The target is a redoxin domain-containing protein from Tilletia.

Target sequence: MSAINKLKSAIHPTIKEGSPFSPKPLLKENDPANANVSLENPTQGTIVVLGVPGAFSSTCSNQVPGYIEHAEQLKAKGVQNVYVVAINDVFVTKAWAEKLGADKTGGFVRILADDTGKFTQSLGLDFDATGLLGSHRPKRYAAIVSAGILKKLVVEEDPTQVQFTGAASVLSHL

Starting antibody Fv, numbered sequentially along each chain: VH: EVQLVESGGGLVQPGGSLRLSCAASGFDFKYSGMSWVRQAPGKGLEWVSVIQGRGSANYADSVKGRFTISRHNSKNTLYLQMNSLRAEDTAVYYCARGSNVLDVWGQGTTVTVSS VL: DIVMTQSPSFLSASVGDRVTITCRASQGIYYFLAWYQQKPGKAPKLLIYAASKLQSGVPSRFSGSGSGTEFTLTISSLQPEDFATYYCQQYDFNGITTFGQGTKLEIK

In silico complex, binder last:
């Protein structure tokens, strides 16, 4: 596979609506030595997975609180958890969760570290942000997963903006 | 239909203060970032300030410490408090929707700082 | 700070011409660039975002390209209503932004 074909493959999402959602790479939440959060075998209910380009960025820090504010509406639609995935180490993502109040949601909104980037890469939802952010980062996406199946995937065309991946937009798909 | 209407411009002496307002309608204001952009007579566009829906703000260096952006989400209103005004602050001030890409603009309000 | 430099500062062209305006960033900005049109006495209007994405309602004769530090706005067949000043804008994840100095397009 040529370098150009590998670049074309990396630009397009590999995960498709209607497919099983079963990413194998583990995520970290509280302990840098312990990658113990798995989304490989989600429950029979509904979860929302949010990819964000960077913890503490202004855009991400204005998107995520919308999910905390809409927690009751999301739960009423059957959402069991909202998982926010950032390519940062767990020290960063834990501090960010505390600043946003995600740690006070009783586990409804959880901010998770994909410090190796392998979770995001396994979904085909990374982009090269090395010159600006120092690494590949998640695209800004919202994935609605029910009974282990990707029901809806929304990816922002411009990862600096929240046009379609905010809580109100995700609610409209539920 | 999305509309932004600025007001509060006028003539003010150097060192004075002025508060601009921007009335927003036609969209969910509290979830949108909002920006101020100014244009001095015969000059190009200059970004002034941004405020996120939840109140986090950034400023251009030329106005930092003198200008304060704020918002009242239940009134759908954006504000710019301008203190310690200088002649170089003379411009048309535009309200714009967006924190990055500015997809809707108001008509502008004129601020003239002159003795 | 990132400096955005447009060229040319002035451009004169005839109806039907293909027009290209260039914007150069002082450092890499990936594709996070927008183009705006401003007609005399009016507010700016968004044309292009993310370097190449056409804003809804903008005629297809407008297109954008580039990434990194070099960007172009192209009008494929100039129309009389395209007389205006054009601005590029770099943006980021924190809402901090800078504009180019502008390119005034006059129609012969």
């Amino acid at each position: 596979m040529s370098a150009i074909n590998k670049l074309k493959s990396a630009i397009h999402p590999t995960i498709k609506e209607g497919s099983p959602f079963s990413p194998k790479p583990l995520l970290k939440e509280n302990d840098p030595a312990n990658a113990n959060v798995s989304l490989e075998n989600p429950t029979q209910g509904t979860i929302v997975v949010l990819g964000v380009p960077g913890a503490f960025s202004s855009t991400c820090s204005n998107q995520v609180p919308g999910y905390i504010e809409h927690a009751e509406q999301l739960k009423a639609k059957g959402v069991q958890n909202v998982y926010v995935v950032a390519i940062n180490d767990v020290f960063v993502t834990k501090a960010w969760a505390e600043k946003l109040g995600a740690d006070k949601t009783g586990g409804f909104v959880r901010i998770l570290a994909d410090d190796t980037g392998k979770f995001t890469q396994s979904l085909g939802l990374d982009f090269d942000a090395t010159g600006l952010l120092g690494s590949h980062r998640p695209k800004r996406y919202a994935a609605i997963v029910s009974a282990g199946i990707l029901k809806k995937l929304v990816v922002e065309e411009d990862p600096t903006q929240v046009q379609f991946t905010g809580a109100a937009s995700v609610l409209s798909h539920l | 239909e999305v509309q932004l209407v600025e007001s509060g411009g006028g003539l003010v002496q150097p060192g004075g203060s002025l508060r601009l307002s921007c009335a927003a309608s036609g969209f969910d204001f509290k979830y949108s970032g909002m920006s101020w952009v100014r244009q001095a007579p015969g000059k190009g566009l200059e970004w002034v300030s941004v405020i996120q829906g939840r109140g986090s703000a950034n400023y251009a260096d030329s106005v930092k410490g003198r200008f304060t952006i704020s918002r009242h989400n239940s009134k759908n209103t954006l504000y710019l408090q301008m203190n310690s005004l200088r002649a170089e602050d003379t411009a048309v001030y535009y309200c714009a929707r967006g924190s990055n890409v500015l997809d809707v603009w108001g008509q502008g309000t004129t601020v003239t700082v002159s003795s | 700070d990132i400096v955005m430099t447009q060229s040319p500062s002035f451009l004169s062209a005839s109806v039907g011409d293909r027009v290209t305006i260039t914007c150069r960033a002082s450092q890499g900005i990936y594709y996070f660039l927008a183009w705006y049109q401003q007609k005399p006495g009016k507010a700016p209007k968004l044309l292009i975002y993310a370097a190449s994405k056409l804003q809804s309602g903008v005629p297809s004769r407008f297109s954008g390209s580039g990434s990194g530090t070099e960007f172009t706005l192209t009008i494929s067949s100039l129309q009389p209503e395209d007389f205006a000043t054009y601005y590029c804008q770099q943006y980021d994840f924190n809402g901090i932004t800078t504009f180019g100095q502008g390119t005034k397009l006059e129609i012969k």

All structures and binding outcomes here are predictions from modeled complexes, not measurements.

## Design 1: light-chain 92

With light-chain D92N, the complex is likely far looser than with the starting antibody, our first baseline. D92, in CDR-L3, only grazes target T160, yet swapping its charged carboxylate for a neutral amide leaves the antibody without a reliably modeled position. So faint a contact does not explain the drop. The baseline stays.

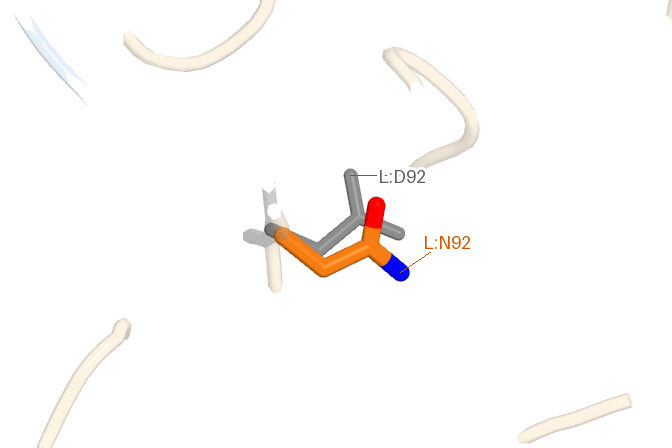
Light-chain D92N, with the old side chain gray and the new one orange; target residues, blue in these close-ups, are too distant to appear. In every panel, a dashed line is a polar contact in that particular model; the text goes by what most predictions agree on, which may be fewer bonds.

## Design 2: CDR-H3 and CDR-L3

Binding-wise, the variant with heavy-chain N100S and light-chain D92N and N94G is predicted to improve. Heavy-chain N100 hydrogen-bonded to the backbone of target T160, and the shorter serine still bonds to that residue. Light-chain N92 brushes target L132 and T160, while G94 gives up asparagine's hydrogen bond to the target S58 backbone.

D92N fared badly alone, so its effect apparently depends on its company. Glycine may let CDR-L3 settle differently, but this design cannot apportion credit. All three mutations enter the baseline.

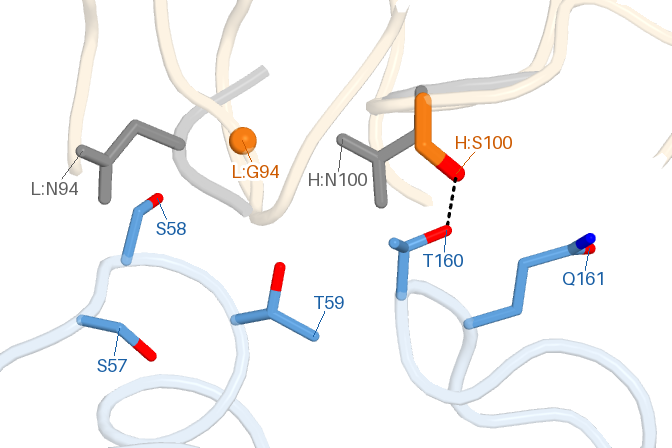
Heavy-chain N100S and light-chain N94G near target S58, T59 and T160.

## Design 3: heavy-chain 52, 54 and 100

Next come heavy-chain Q52Y, R54N and S100R, and the resulting antibody is predicted to bind far more loosely than the baseline. In CDR-H2, Q52 hydrogen-bonds to target S58, while R54 lies along helical N62 and P65 and forms a salt bridge with E69. Asparagine lacks that reach and charge, and arginine at heavy-chain 100 could crowd target T160. No dependable complex emerges to test these ideas, and none of the mutations is kept.

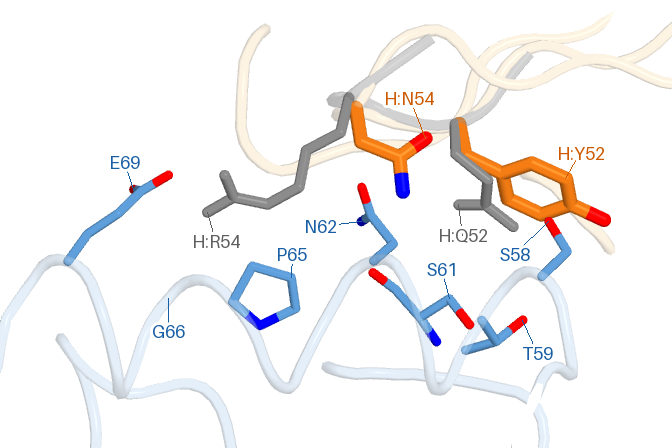
Heavy-chain R54N and Q52Y, laid onto the baseline pose, near target S58, N62, P65 and E69.

## Design 4: heavy-chain 28, 32 and 56

Together, heavy-chain D28N, S32A and S56N are predicted to make the antibody bind better. Positions 28 and 32, in CDR-H1, have no steady target contact before or after. In CDR-H2, S56 grazed target S58, and the longer asparagine also brushes S61 and N62. An amide suits this polar helix, but such light contacts do not clearly explain the gain. All three are carried forward.

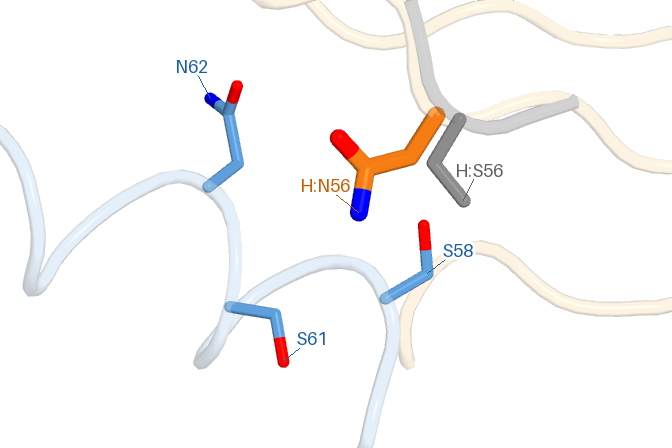
Heavy-chain S56N beside target S58, S61 and N62.

## Design 5: heavy-chain 52, 54 and 99

Combining heavy-chain Q52Y, R54I and S99P yields an antibody expected to grip the target far less firmly than the baseline. Q52 now hydrogen-bonds to both target S58 and T59, an arrangement a bulky ring may not reproduce. Isoleucine cannot replace R54's salt bridge to target E69, and proline would constrain CDR-H3 where S99 skims target T59. The variant's placement is too uncertain to show new contacts, and the baseline holds.

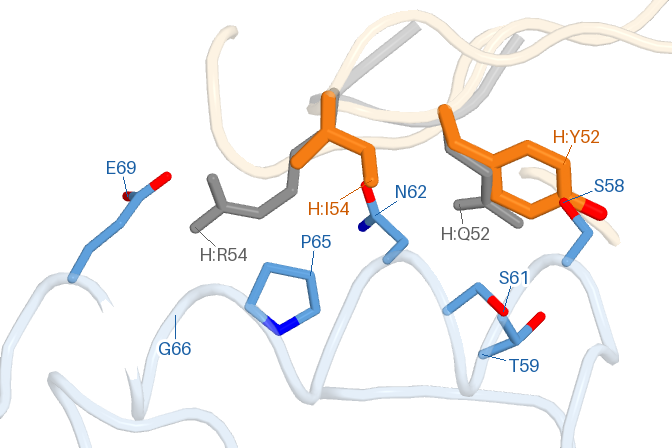
Heavy-chain R54I and Q52Y, overlaid on the baseline pose, with target S58, T59, N62 and E69.

## Design 6: light-chain 30

Bearing light-chain Y30L, the antibody is predicted to bind more strongly. This CDR-L1 tyrosine rested against target strand residues F127 and D128, whereas leucine nestles against A129, G131 and L132 in the following loop. A compact, nonpolar side chain plausibly fits that largely nonpolar patch better. The gain comes even though light-chain Q27 and Y31 lose hydrogen bonds to the backbones of target G131 and E157, respectively. Y30L joins the baseline.

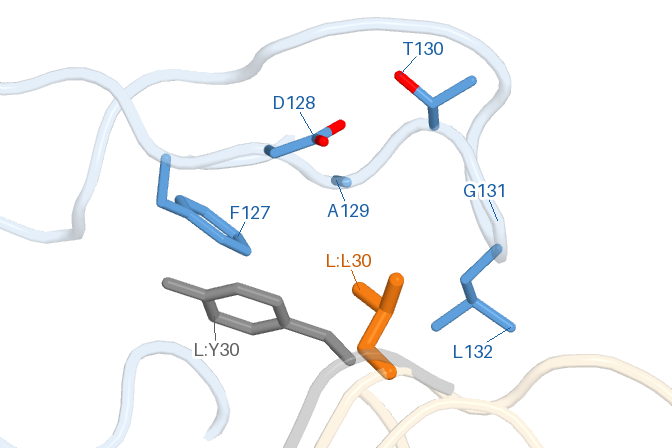
Light-chain Y30L beside target residues F127 through L132.

## Design 7: heavy-chain 52 and 100, light-chain 92

With heavy-chain Q52K and S100T plus light-chain N92D, the complex is likely much looser than the baseline's. Glutamine's amide can donate and accept hydrogen bonds at target S58 and T59, whereas lysine's charged tip only donates. Threonine adds a methyl group beside target T160, and aspartate restores a charge near T160 and L132. Any could contribute, as the modeling settles on no clear arrangement. All three are dropped.

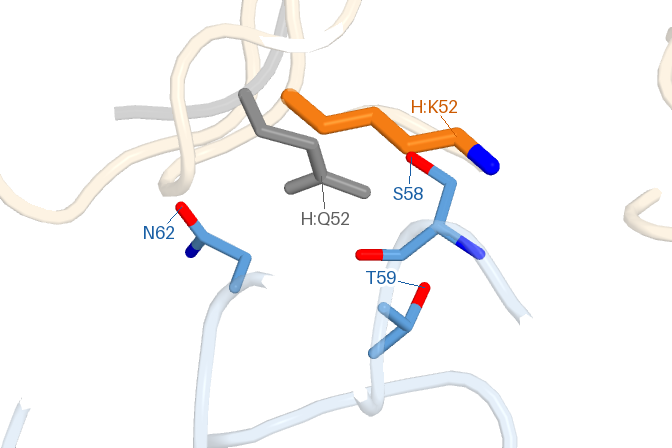
Heavy-chain Q52K, placed on the baseline pose, near target S58, T59 and N62.

## Design 8: heavy-chain 54, light-chain 93 and 94

For the variant with heavy-chain R54H and light-chain F93H and G94T, predicted binding is severely impaired. Light-chain F93 sits among target P53, L133, P159 and T160, while its backbone hydrogen-bonds to S58 and T59. The backbone of neighboring G94 also bonds to target T59. Histidine is more polar than this site seems to favor, and threonine restricts the backbone more than glycine. Heavy-chain H54 is also unlikely to retain the bridge to target E69. These remain inferences without a trustworthy structure, and the baseline is retained.

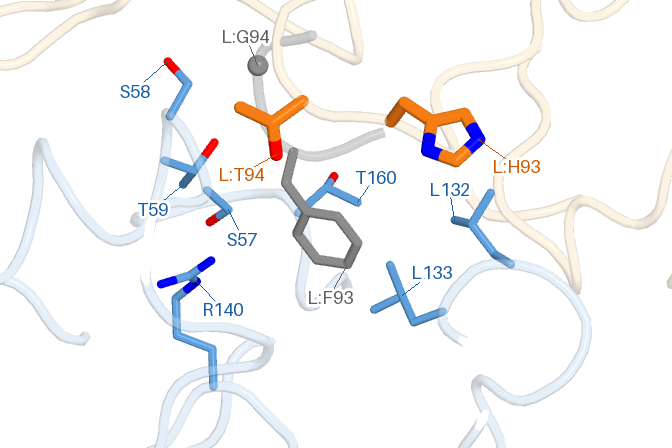
Light-chain F93H and G94T, laid onto the baseline pose, near target S58, T59, L133 and T160.

## Design 9: heavy-chain 52 and 54, light-chain 30

Here heavy-chain Q52Y and R54I accompany light-chain L30Y, giving a far looser predicted binder with no reliable placement. Earlier baselines accommodated tyrosine at light-chain 30, so suspicion falls mainly on the CDR-H2 pair and its contacts along the target helix from S58 to E69. That pair also appeared in design 5, suggesting proline was not needed for the drop there. The baseline is unchanged.

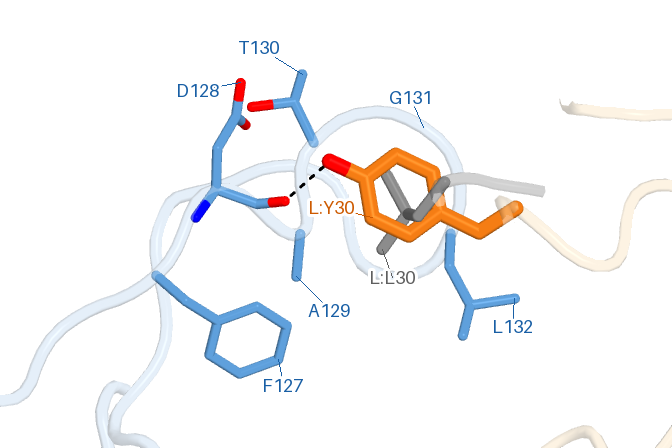
Light-chain L30Y near target F127, A129, G131 and L132.

## Design 10: light-chain 32, 93 and 94

Light-chain F32Y, F93L and G94F together make the antibody bind much worse in the prediction. F32, in CDR-L1, contacts target F127, L132, P159 and T160, largely nonpolar surroundings that may not welcome a hydroxyl. Leucine at light-chain 93 stays hydrophobic but loses the broad ring, while phenylalanine at 94 adds bulk where the backbone meets target T59. The new contacts cannot be resolved, and the mutations are discarded.

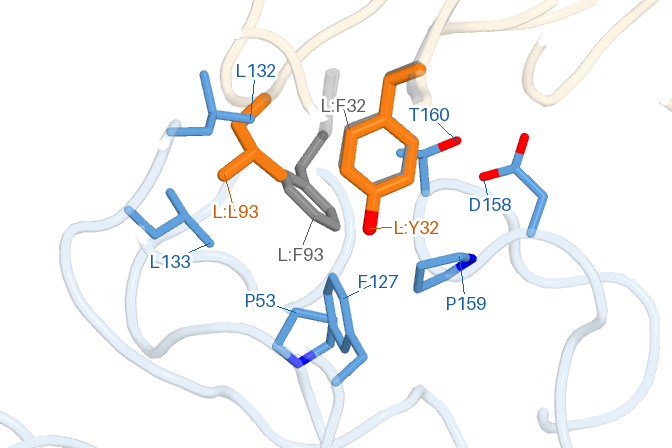
Light-chain F93L and F32Y, overlaid on the baseline pose, among target P53, F127, L132, L133 and P159.

## Design 11: light-chain 94

Light-chain G94N yields an antibody predicted to grip less firmly than the baseline. Glycine's backbone hydrogen bond to target T59 disappears, and asparagine merely brushes S58. Light-chain F93 gains contact with target L132, apparently without compensating. This lone reversion isolates one mutation from design 2 and suggests that glycine's small size or flexibility helps the loop approach the target. G94 stays.

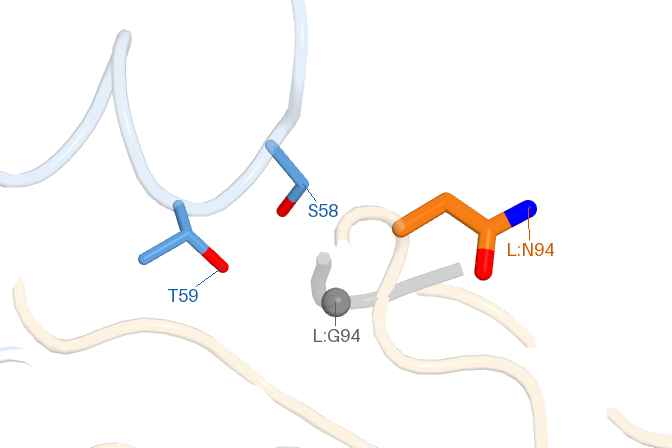
Light-chain G94N beside target S58 and T59.

## Design 12: heavy-chain 54, light-chain 30 and 94

Bearing heavy-chain R54G and light-chain L30Y and G94S, the antibody is expected to bind far less strongly. Glycine removes the side chain that reached target P65 and E69. Tyrosine undoes the favorable leucine against the target's A129 loop, and even serine might disturb the approach to T59. With no convincing complex, these effects cannot be separated, and the baseline stands.

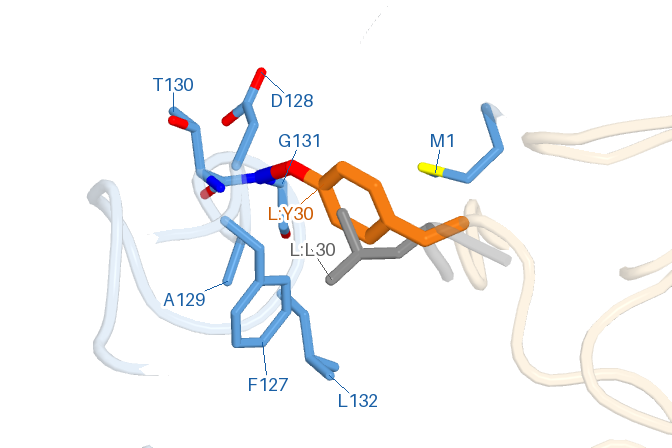
Light-chain L30Y with target residues F127 through L132.

## Design 13: heavy-chain 99, light-chain 92 and 93

With heavy-chain S99G and light-chain N92Y and F93L, the complex is likely far looser than the baseline's, and its geometry is uncertain. Heavy-chain S99 only skims target T59, and light-chain N92 only skims L132 and T160, though tyrosine there could crowd the interface. F93L recurs from design 10, consistent with a need for the ring against target P53 and L133, but neither design isolates it. Nothing is carried forward.

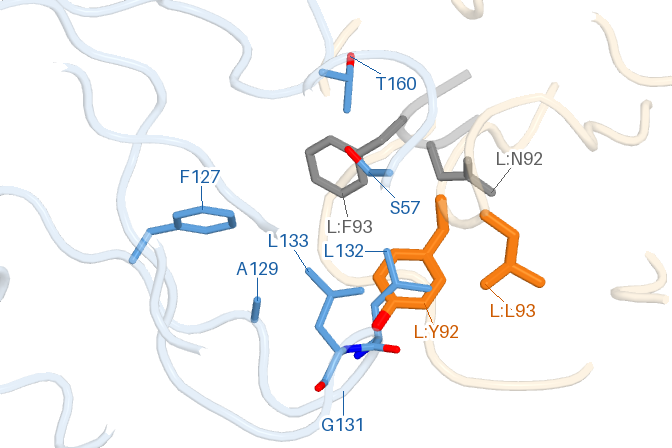
Light-chain F93L and N92Y, placed on the baseline pose, near target L132, L133 and T160.

## Design 14: light-chain 91

The light-chain Y91L variant shows greatly impaired predicted binding. In CDR-L3, Y91 hydrogen-bonds to target D158 and presses against D158 and T160. Leucine, shorter and lacking a hydroxyl, hardly reaches either. Light-chain Y49 also loses its packing against target E157, and light-chain K53 its salt bridge to that residue, suggesting that the tyrosine helps seat this whole acidic loop. New heavy-chain contacts, Y31 with target H70 and S100 with T160, do not make up the loss. Y91 is retained.

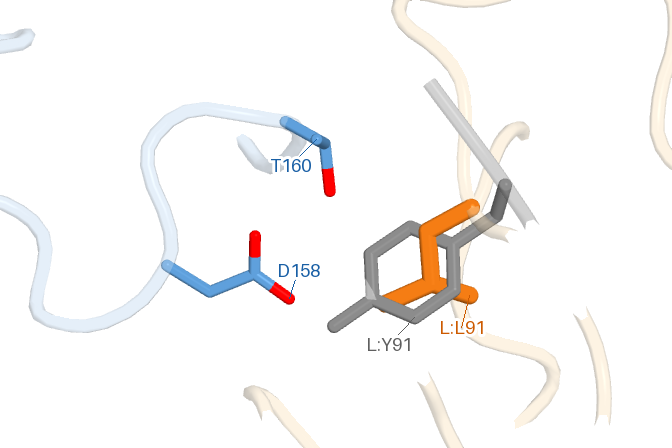
Light-chain Y91L beside target D158 and T160.

## Design 15: heavy-chain 53, light-chain 49 and 91

Heavy-chain G53Y with light-chain Y49F and Y91F gives a binder predicted to be much looser than the baseline. Light-chain Y49, a framework residue, hydrogen-bonds to target E157, as Y91 does to D158. Phenylalanine keeps each ring but removes the hydroxyl suited to those carboxylates. Meanwhile, heavy-chain G53 gains a large side chain close to target N62. No credible arrangement emerges to single out a cause, and the baseline remains.

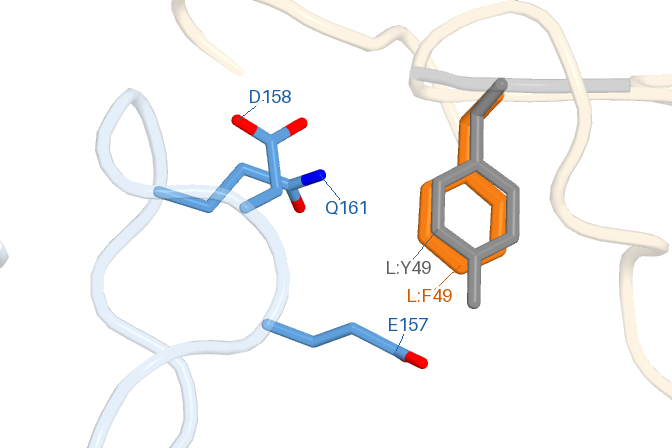
Light-chain Y49F near target E157, D158 and Q161.

## The resulting antibody

The best overall is design 6, predicted to bind far better than the start, with a confidently modeled interface. It carries heavy-chain D28N, S32A, S56N and N100S and light-chain Y30L, D92N and N94G.

Final sequences: VH: EVQLVESGGGLVQPGGSLRLSCAASGFNFKYAGMSWVRQAPGKGLEWVSVIQGRGNANYADSVKGRFTISRHNSKNTLYLQMNSLRAEDTAVYYCARGSSVLDVWGQGTTVTVSS VL: DIVMTQSPSFLSASVGDRVTITCRASQGILYFLAWYQQKPGKAPKLLIYAASKLQSGVPSRFSGSGSGTEFTLTISSLQPEDFATYYCQQYNFGGITTFGQGTKLEIK

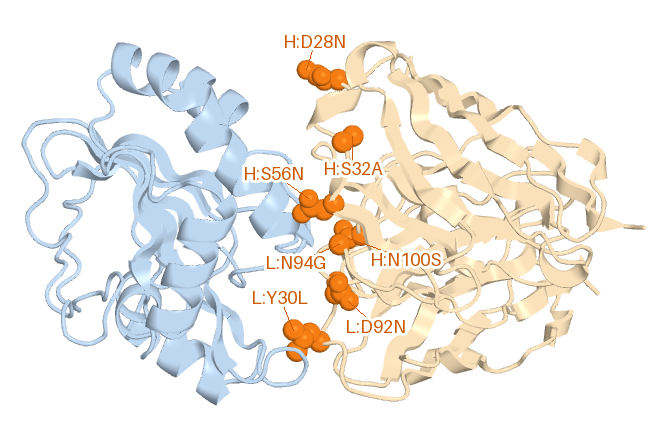
The whole final complex, with the target pale blue, the antibody pale orange and side chains that differ from the start as orange spheres.

## What this target wants

Single mutations give the clearest guidance. The predictions favor a compact hydrophobic leucine at light-chain 30 against target A129, G131 and L132, tyrosine at light-chain 91 to engage D158, and glycine at light-chain 94 to bring the backbone to T59.

Other preferences rest on contacts and combined mutations. On the light chain, the models favor nonpolar rings at F32 and F93 against the target's L132, L133 and P159 patch, with Y49's hydroxyl and K53's positive charge facing E157. On the heavy chain, they favor Q52's amide at target S58 and T59, the long, positive R54 reaching E69, and a small hydrogen-bonding serine at 100 beside T160.

The predictions argue against shortening light-chain Y91, adding a side chain at light-chain 94, or replacing heavy-chain Q52, heavy-chain R54 or light-chain F93, although those three were never changed alone. They also caution against judging a mutation without its context, since light-chain D92N fares badly by itself yet is part of the best design.